Engineer: The target is a Rap1a immunity protein domain-containing protein from Rhodobacterales, possibly just one domain of it.

Target sequence: MRKFTLLAALSLALTAGTADARKTYSGTEAAALRCAAILSVVPTAASKVGLISQKDVSLFHLMSGLILTKYVSGNERQKANAFKTVTQRYSSQEHVRDFQTKAKTCLRQFPI

Starting nanobody: EVQLVESGGGLVQAGGSLRLSCVASGITDDVDFMAWYRQPPGNERDWVATILQKKLYYADSVKGRFTVSRDNAKNTLYLQMNSLEPEDTATYYCWDPFSFIWGQGTLVTVSS

What is the site like?

Analyst: It is mostly helical, with some loop residues, and mixes hydrophobic and charged side chains. All structures and outcomes here are computed, not measured. Numbering is sequential along each chain, without an antibody scheme, and every change is in the binder.

Engineer: Take Thr50→Pro + Phe98→Gly. Thr50 in CDR2 rests on target Leu59, and Phe98 in CDR3 sits among target Leu39, Phe60, Phe99, Ala103, Lys104 and Leu107.

Analyst: The design ranks worse than the start, with no reliable placement. Glycine probably leaves a hydrophobic hollow empty, though proline could also distort CDR2.

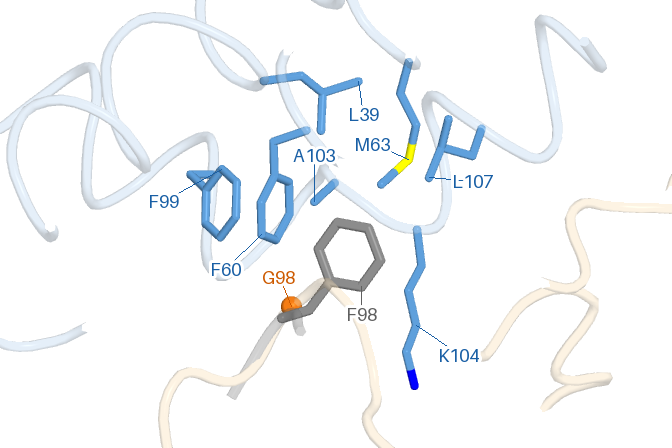
Phe98→Gly near target Leu39, Phe60 and Leu107, with the old side chain gray, the new residue orange and the target blue. The close-ups each come from a single predicted structure, whose polar contacts are dashed; some don't hold up in repeat predictions, and the text doesn't count them.

Engineer: What about Asp30→Asn + Thr50→Ala? Asp30 in CDR1 has no steady partner, while Thr50 meets target Leu59.

Analyst: It ranks about the same, so the start stays. Asn30 remains unengaged and Ala50 only grazes Leu59. Elsewhere, binder Tyr37 and Arg45 reach target Asp56, and binder Asp46 meets target Lys55. Threonine's contact seems dispensable, or these offset it.

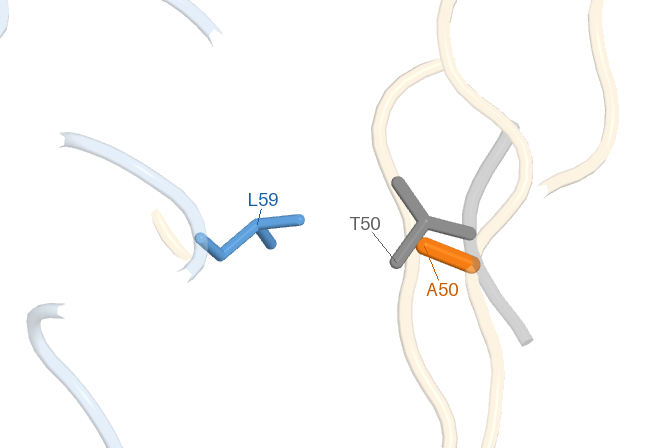
Thr50→Ala beside target Leu59.

Engineer: And Lys55→Leu + Phe100→Arg? Binder Lys55 in CDR2 lies against target Ile112 and hydrogen-bonds to its backbone. Phe100 in CDR3 contacts target Ala46, Ile52 and Phe99.

Analyst: The modelled interface deteriorates, and the pose is uncertain. Leucine's side chain cannot hydrogen-bond, and arginine brings charge to a nonpolar patch. Either might contribute.

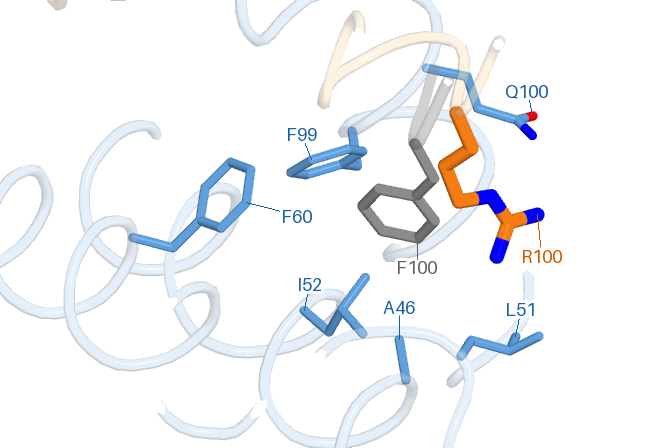
Phe100→Arg near target Ala46, Ile52 and Phe99.

Engineer: How about Ile27→Val + Phe100→Tyr? Ile27 in CDR1 brushes target Lys104, and Phe100 covers that nonpolar patch.

Analyst: This ranks worse, without a dependable pose. Tyrosine's hydroxyl may fit poorly, or the smaller valine may alter CDR1.

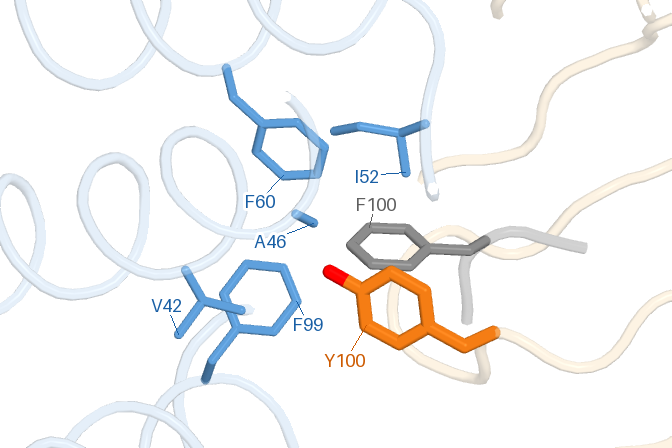
Phe100→Tyr near target Val42, Ala46, Ile52 and Phe99.

Engineer: Consider Thr50→Val + Phe100→Val, at the contacts with target Leu59 and the Ile52 patch.

Analyst: The design ranks worse and has no trustworthy placement. Valine resembles threonine in shape, so I suspect the short, branched replacement for Phe100, but neither change is isolated.

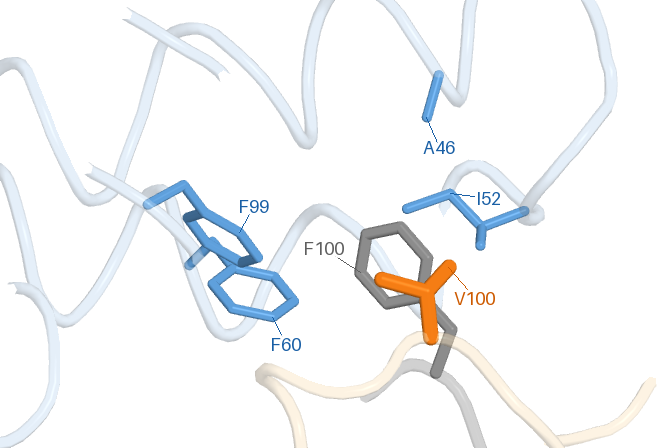
Phe100→Val near target Ala46, Ile52 and Phe99.

Engineer: What of Phe33→Met + Asp96→Val? Phe33 in CDR1 leans on target Lys104 and Leu107, and Asp96 in CDR3 skims the same lysine.

Analyst: The modelled interface deteriorates sharply, leaving no clear pose. Losing both a rigid ring and a negative charge near that lysine is a plausible cause.

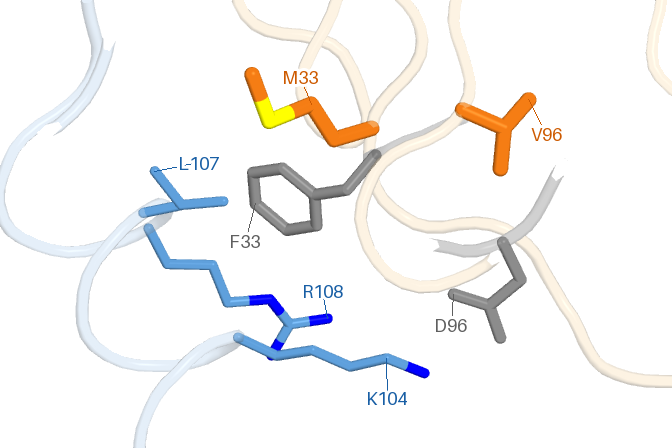
Phe33→Met + Asp96→Val near target Lys104, Leu107 and Arg108.

Engineer: And Thr50→His + Ser99→Asp? Thr50 touches target Leu59, while Ser99 in CDR3 makes no lasting contact.

Analyst: It ranks far better and becomes the best design so far. His50 keeps the Leu59 contact and hydrogen-bonds to target Asp56, while Asp99 forms a salt bridge with target Lys104. Binder Trp95 also gains a bond to Asp56, and binder Asp30 pairs with target Arg108, though binder Asp29 leaves Lys104. Both changes give a charged target residue a partner, which probably explains the gain.

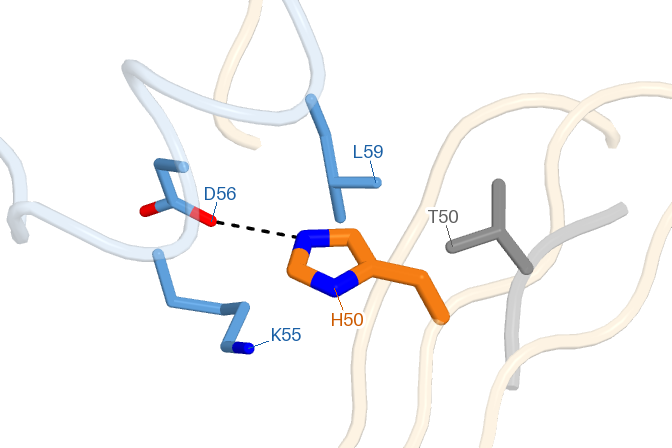
Thr50→His beside target Lys55, Asp56 and Leu59.

Engineer: Building on that, take Gln53→Trp + Phe98→Trp. Gln53 in CDR2 hydrogen-bonds to the backbone of target Leu107 and Ile112, and Phe98 fills the hydrophobic hollow.

Analyst: This ranks far worse, with no credible pose. Tryptophan cannot reproduce glutamine's amide bonding, and the larger ring at 98 may fit less well.

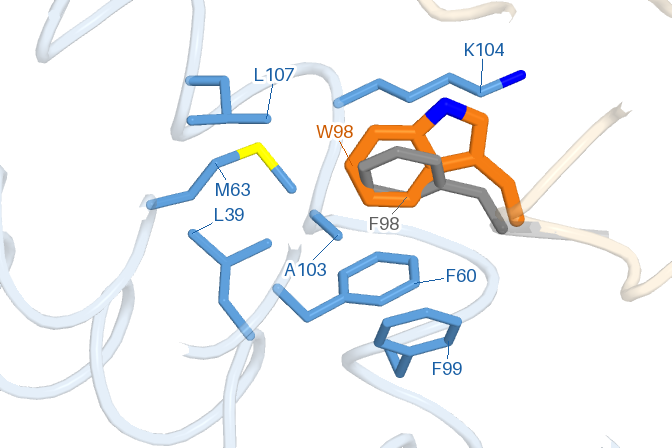
Phe98→Trp among target Leu39, Phe60, Met63 and Leu107.

Engineer: How does Tyr57→Thr + Phe98→Pro fare? Tyr57 in CDR2 lightly touches target Leu59 and Leu62, and Phe98 is in its hollow.

Analyst: The modelled interface deteriorates badly, and the placement is unresolved. Proline probably underfills the hollow and constrains CDR3, although losing the ring at 57 may also count.

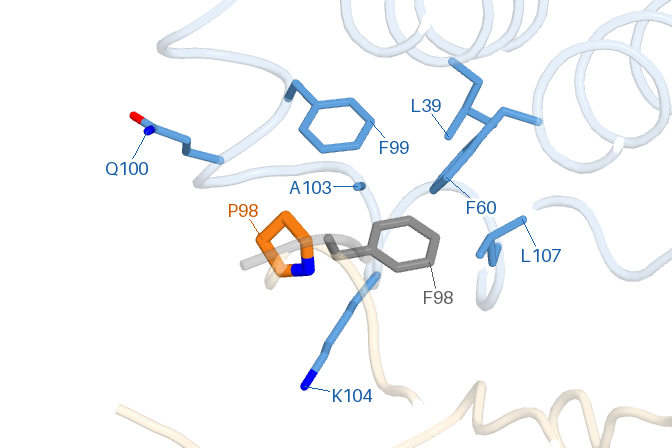
Phe98→Pro near target Leu39, Phe60 and Leu107.

Engineer: What about Lys55→Val + Trp95→Leu? Binder Lys55 now only grazes target Ile112. Trp95 in CDR3 lies against target Ile52 and Asp56, hydrogen-bonding to the latter.

Analyst: It ranks far worse. Val55 finds no steady partner and Leu95 hardly reaches Asp56, although binder Tyr37 picks up target Ser53. Tryptophan supplies both a broad surface and a hydrogen-bond donor, so its loss is the likelier cause.

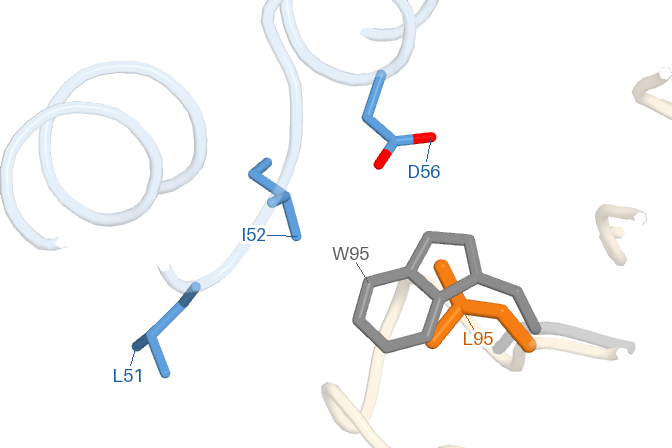
Trp95→Leu near target Leu51, Ile52 and Asp56.

Engineer: Consider His50→Thr + Phe100→Ile. His50 engages target Asp56 and Leu59, and Phe100 covers target Ala46, Ile52 and Phe99.

Analyst: The design ranks far worse. Thr50 keeps Leu59, but Asp56 loses its bonds from both position 50 and binder Trp95. Ile100 merely brushes Phe99. A new salt bridge from binder Asp29 to target Arg108 apparently cannot compensate.

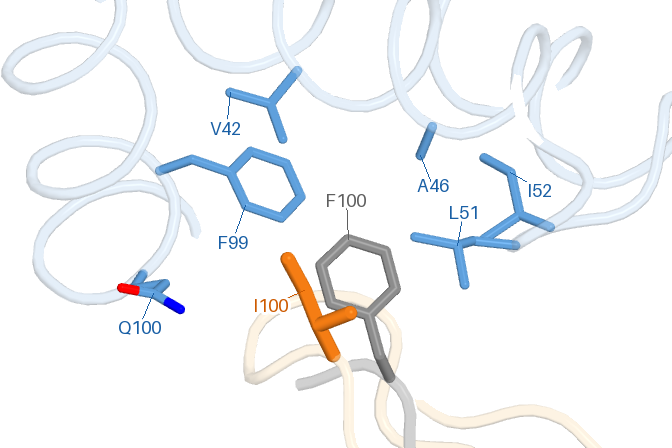
Phe100→Ile near target Ala46, Ile52 and Phe99.

Engineer: And His50→Thr + Gln53→Asn? These hold target Asp56 and Leu59, and the backbone of target Leu107 and Ile112, respectively.

Analyst: The modelled interface deteriorates and the binder shifts. Thr50 retains only Leu59, and binder Trp95 again loses Asp56. Asn53 just skims target Arg108, perhaps being too short for the backbone bonds. Binder Tyr57 now bonds to Ile112, but binder Lys55 approaches the like-charged target Lys70.

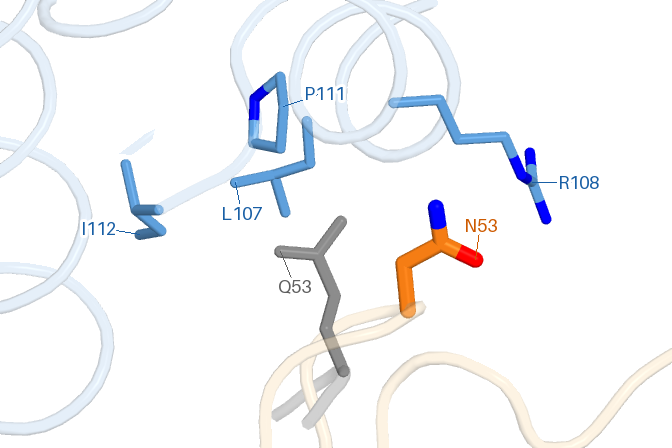
Gln53→Asn near target Leu107, Arg108, Pro111 and Ile112.

Engineer: Take Asp30→Asn + Leu52→Ser. Asp30 now contacts target Lys104 and pairs with target Arg108. Leu52 in CDR2 rests on target Leu59 and Met63.

Analyst: This ranks far worse, and no pose is convincing. Asn30 was tolerated before that salt bridge existed, so it may cost more here. Serine also removes most of a hydrophobic side chain.

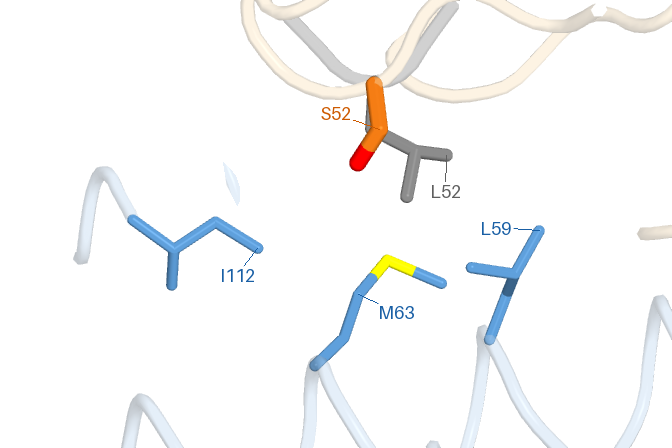
Leu52→Ser near target Leu59, Met63 and Ile112, with the variant laid onto the earlier design's pose.

Engineer: How about His50→Lys + Asp96→Trp? His50 bonds to target Asp56 beside Leu59, and Asp96 now forms a salt bridge with target Lys104.

Analyst: The modelled interface deteriorates steeply, with no settled pose. Lysine could pair with Asp56 but may lack histidine's fit, while tryptophan replaces a complementary charge with bulk.

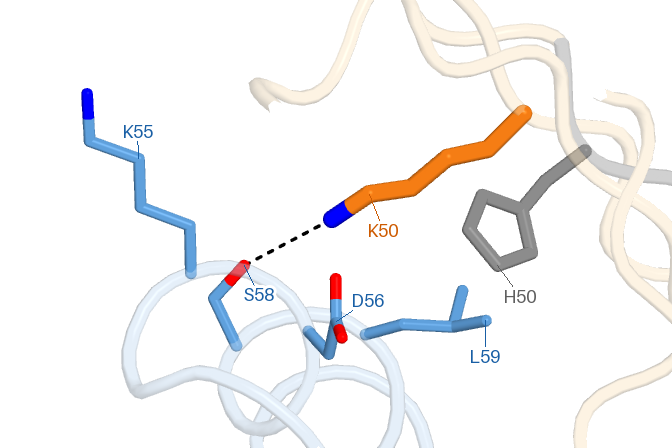
His50→Lys near target Lys55, Asp56 and Leu59.

Engineer: What of Lys55→Tyr + Tyr57→Phe? Binder Lys55 has slight contact with target Ile112, as Tyr57 does with target Leu59 and Leu62.

Analyst: It ranks better and is carried forward as the best design so far. Tyr55 lies against Ile112 and hydrogen-bonds to its backbone, while Phe57 settles onto Leu59. Closer packing of rings on aliphatic side chains probably helps, though I cannot divide the credit.

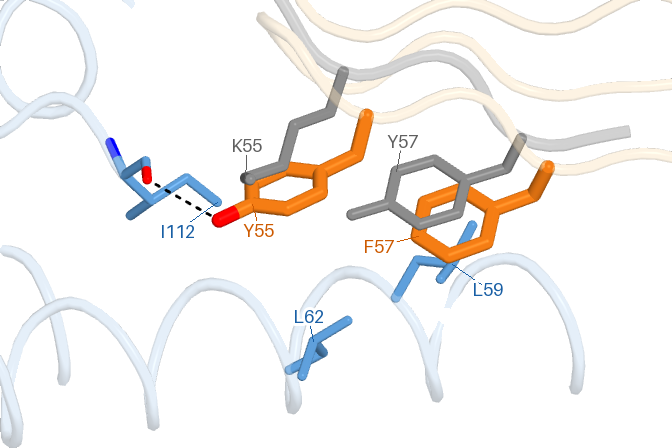
Tyr57→Phe + Lys55→Tyr near target Leu59, Leu62 and Ile112.

Engineer: From there, consider Phe33→Trp + Leu52→Gly. Both old residues now touch target Met63.

Analyst: The design ranks far worse. Trp33 reaches Met63 and target Leu107, but Gly52 has no steady contact. Binder Gln53 loses both backbone bonds, and binder Lys54 nears target Lys70. Leucine may be needed to seat CDR2, or the larger ring may displace the loop.

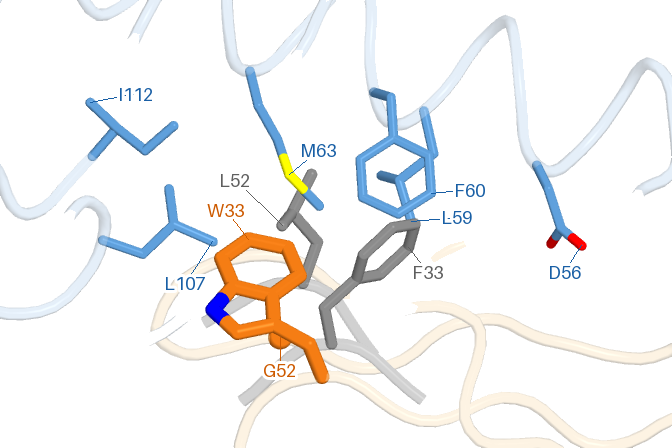
Phe33→Trp + Leu52→Gly near target Leu59, Met63, Leu107 and Ile112.

Engineer: And Tyr55→Phe + Phe100→Gln? Tyr55 packs and hydrogen-bonds at target Ile112, while Phe100 spans target Ala46, Ile52 and Phe99.

Analyst: The modelled interface is essentially unchanged, so the best design so far stays. Phe55 keeps the packing without the bond, suggesting the hydroxyl is optional. Gln100 retains only Ile52, so a ring is evidently not essential there. The contacts do not explain why this pair is tolerated when other replacements at 100 accompanied declines.

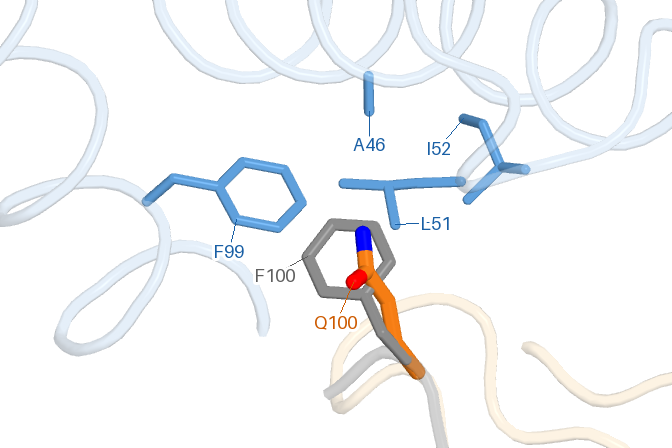
Phe100→Gln near target Ala46, Ile52 and Phe99.

Engineer: How does Phe33→Ser + Phe98→Trp fare? Phe33 rests on target Met63, and Phe98 contacts target Leu39, Phe60, Ala103, Lys104 and Leu107.

Analyst: It ranks far worse. Trp98 keeps those contacts and adds Met63, which Ser33 scarcely reaches. Binder His50 loses its bond to target Asp56, and binder Asp30 leaves Lys104 and target Arg108, the latter passing to binder Asp29. The hollow can take tryptophan, but the two changes seem to unsettle the surrounding polar contacts.

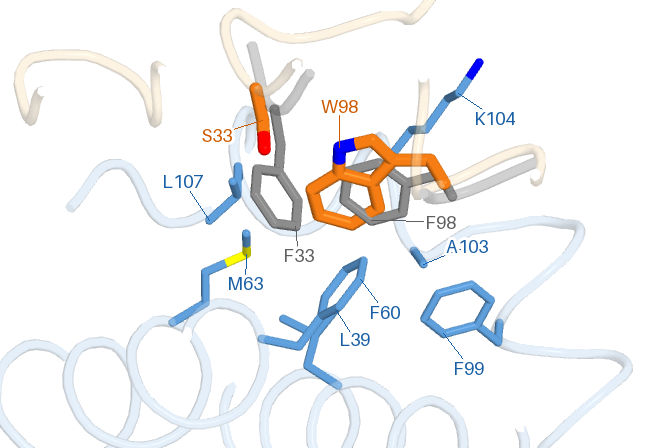
Phe98→Trp + Phe33→Ser near target Leu39, Phe60, Met63 and Leu107.

Engineer: Which design is best overall?

Analyst: The one carrying Thr50→His + Lys55→Tyr + Tyr57→Phe + Ser99→Asp. It ranks far better than the start, with a confidently predicted interface.

Final nanobody: EVQLVESGGGLVQAGGSLRLSCVASGITDDVDFMAWYRQPPGNERDWVAHILQKYLFYADSVKGRFTVSRDNAKNTLYLQMNSLEPEDTATYYCWDPFDFIWGQGTLVTVSS

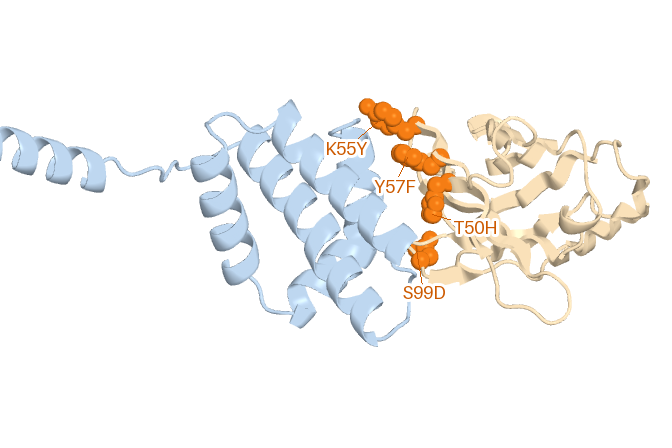
The whole final complex, with the target pale blue, the binder pale orange and side chains that differ from the start as orange spheres.

Engineer: What does this target want from a binder?

Analyst: The predictions favor a hydrophobic core with well-matched polar partners around it. Binder Phe98 fills the hollow by target Leu39, Phe60 and Leu107, while binder Phe33 and Leu52 cover target Met63. Aromatic rings at binder positions 55 and 57 suit target Ile112 and Leu59. Binder Phe100 covers the target's Ile52 patch, although glutamine was tolerated in one design.

Target Asp56 is best served by hydrogen-bond donors, namely binder His50, Trp95 and framework Tyr37. Target Lys104 and Arg108 favor acidic partners, here binder Asp96, Asp99 and Asp30. Binder Gln53 has the length to bond to the target's C-terminal backbone.

Because changes came in pairs, individual roles remain inferences. Still, the predictions argue against shrinking binder positions 33, 52, 95 or 98, assuming a larger ring will help, or giving up the partners of the target's charged residues.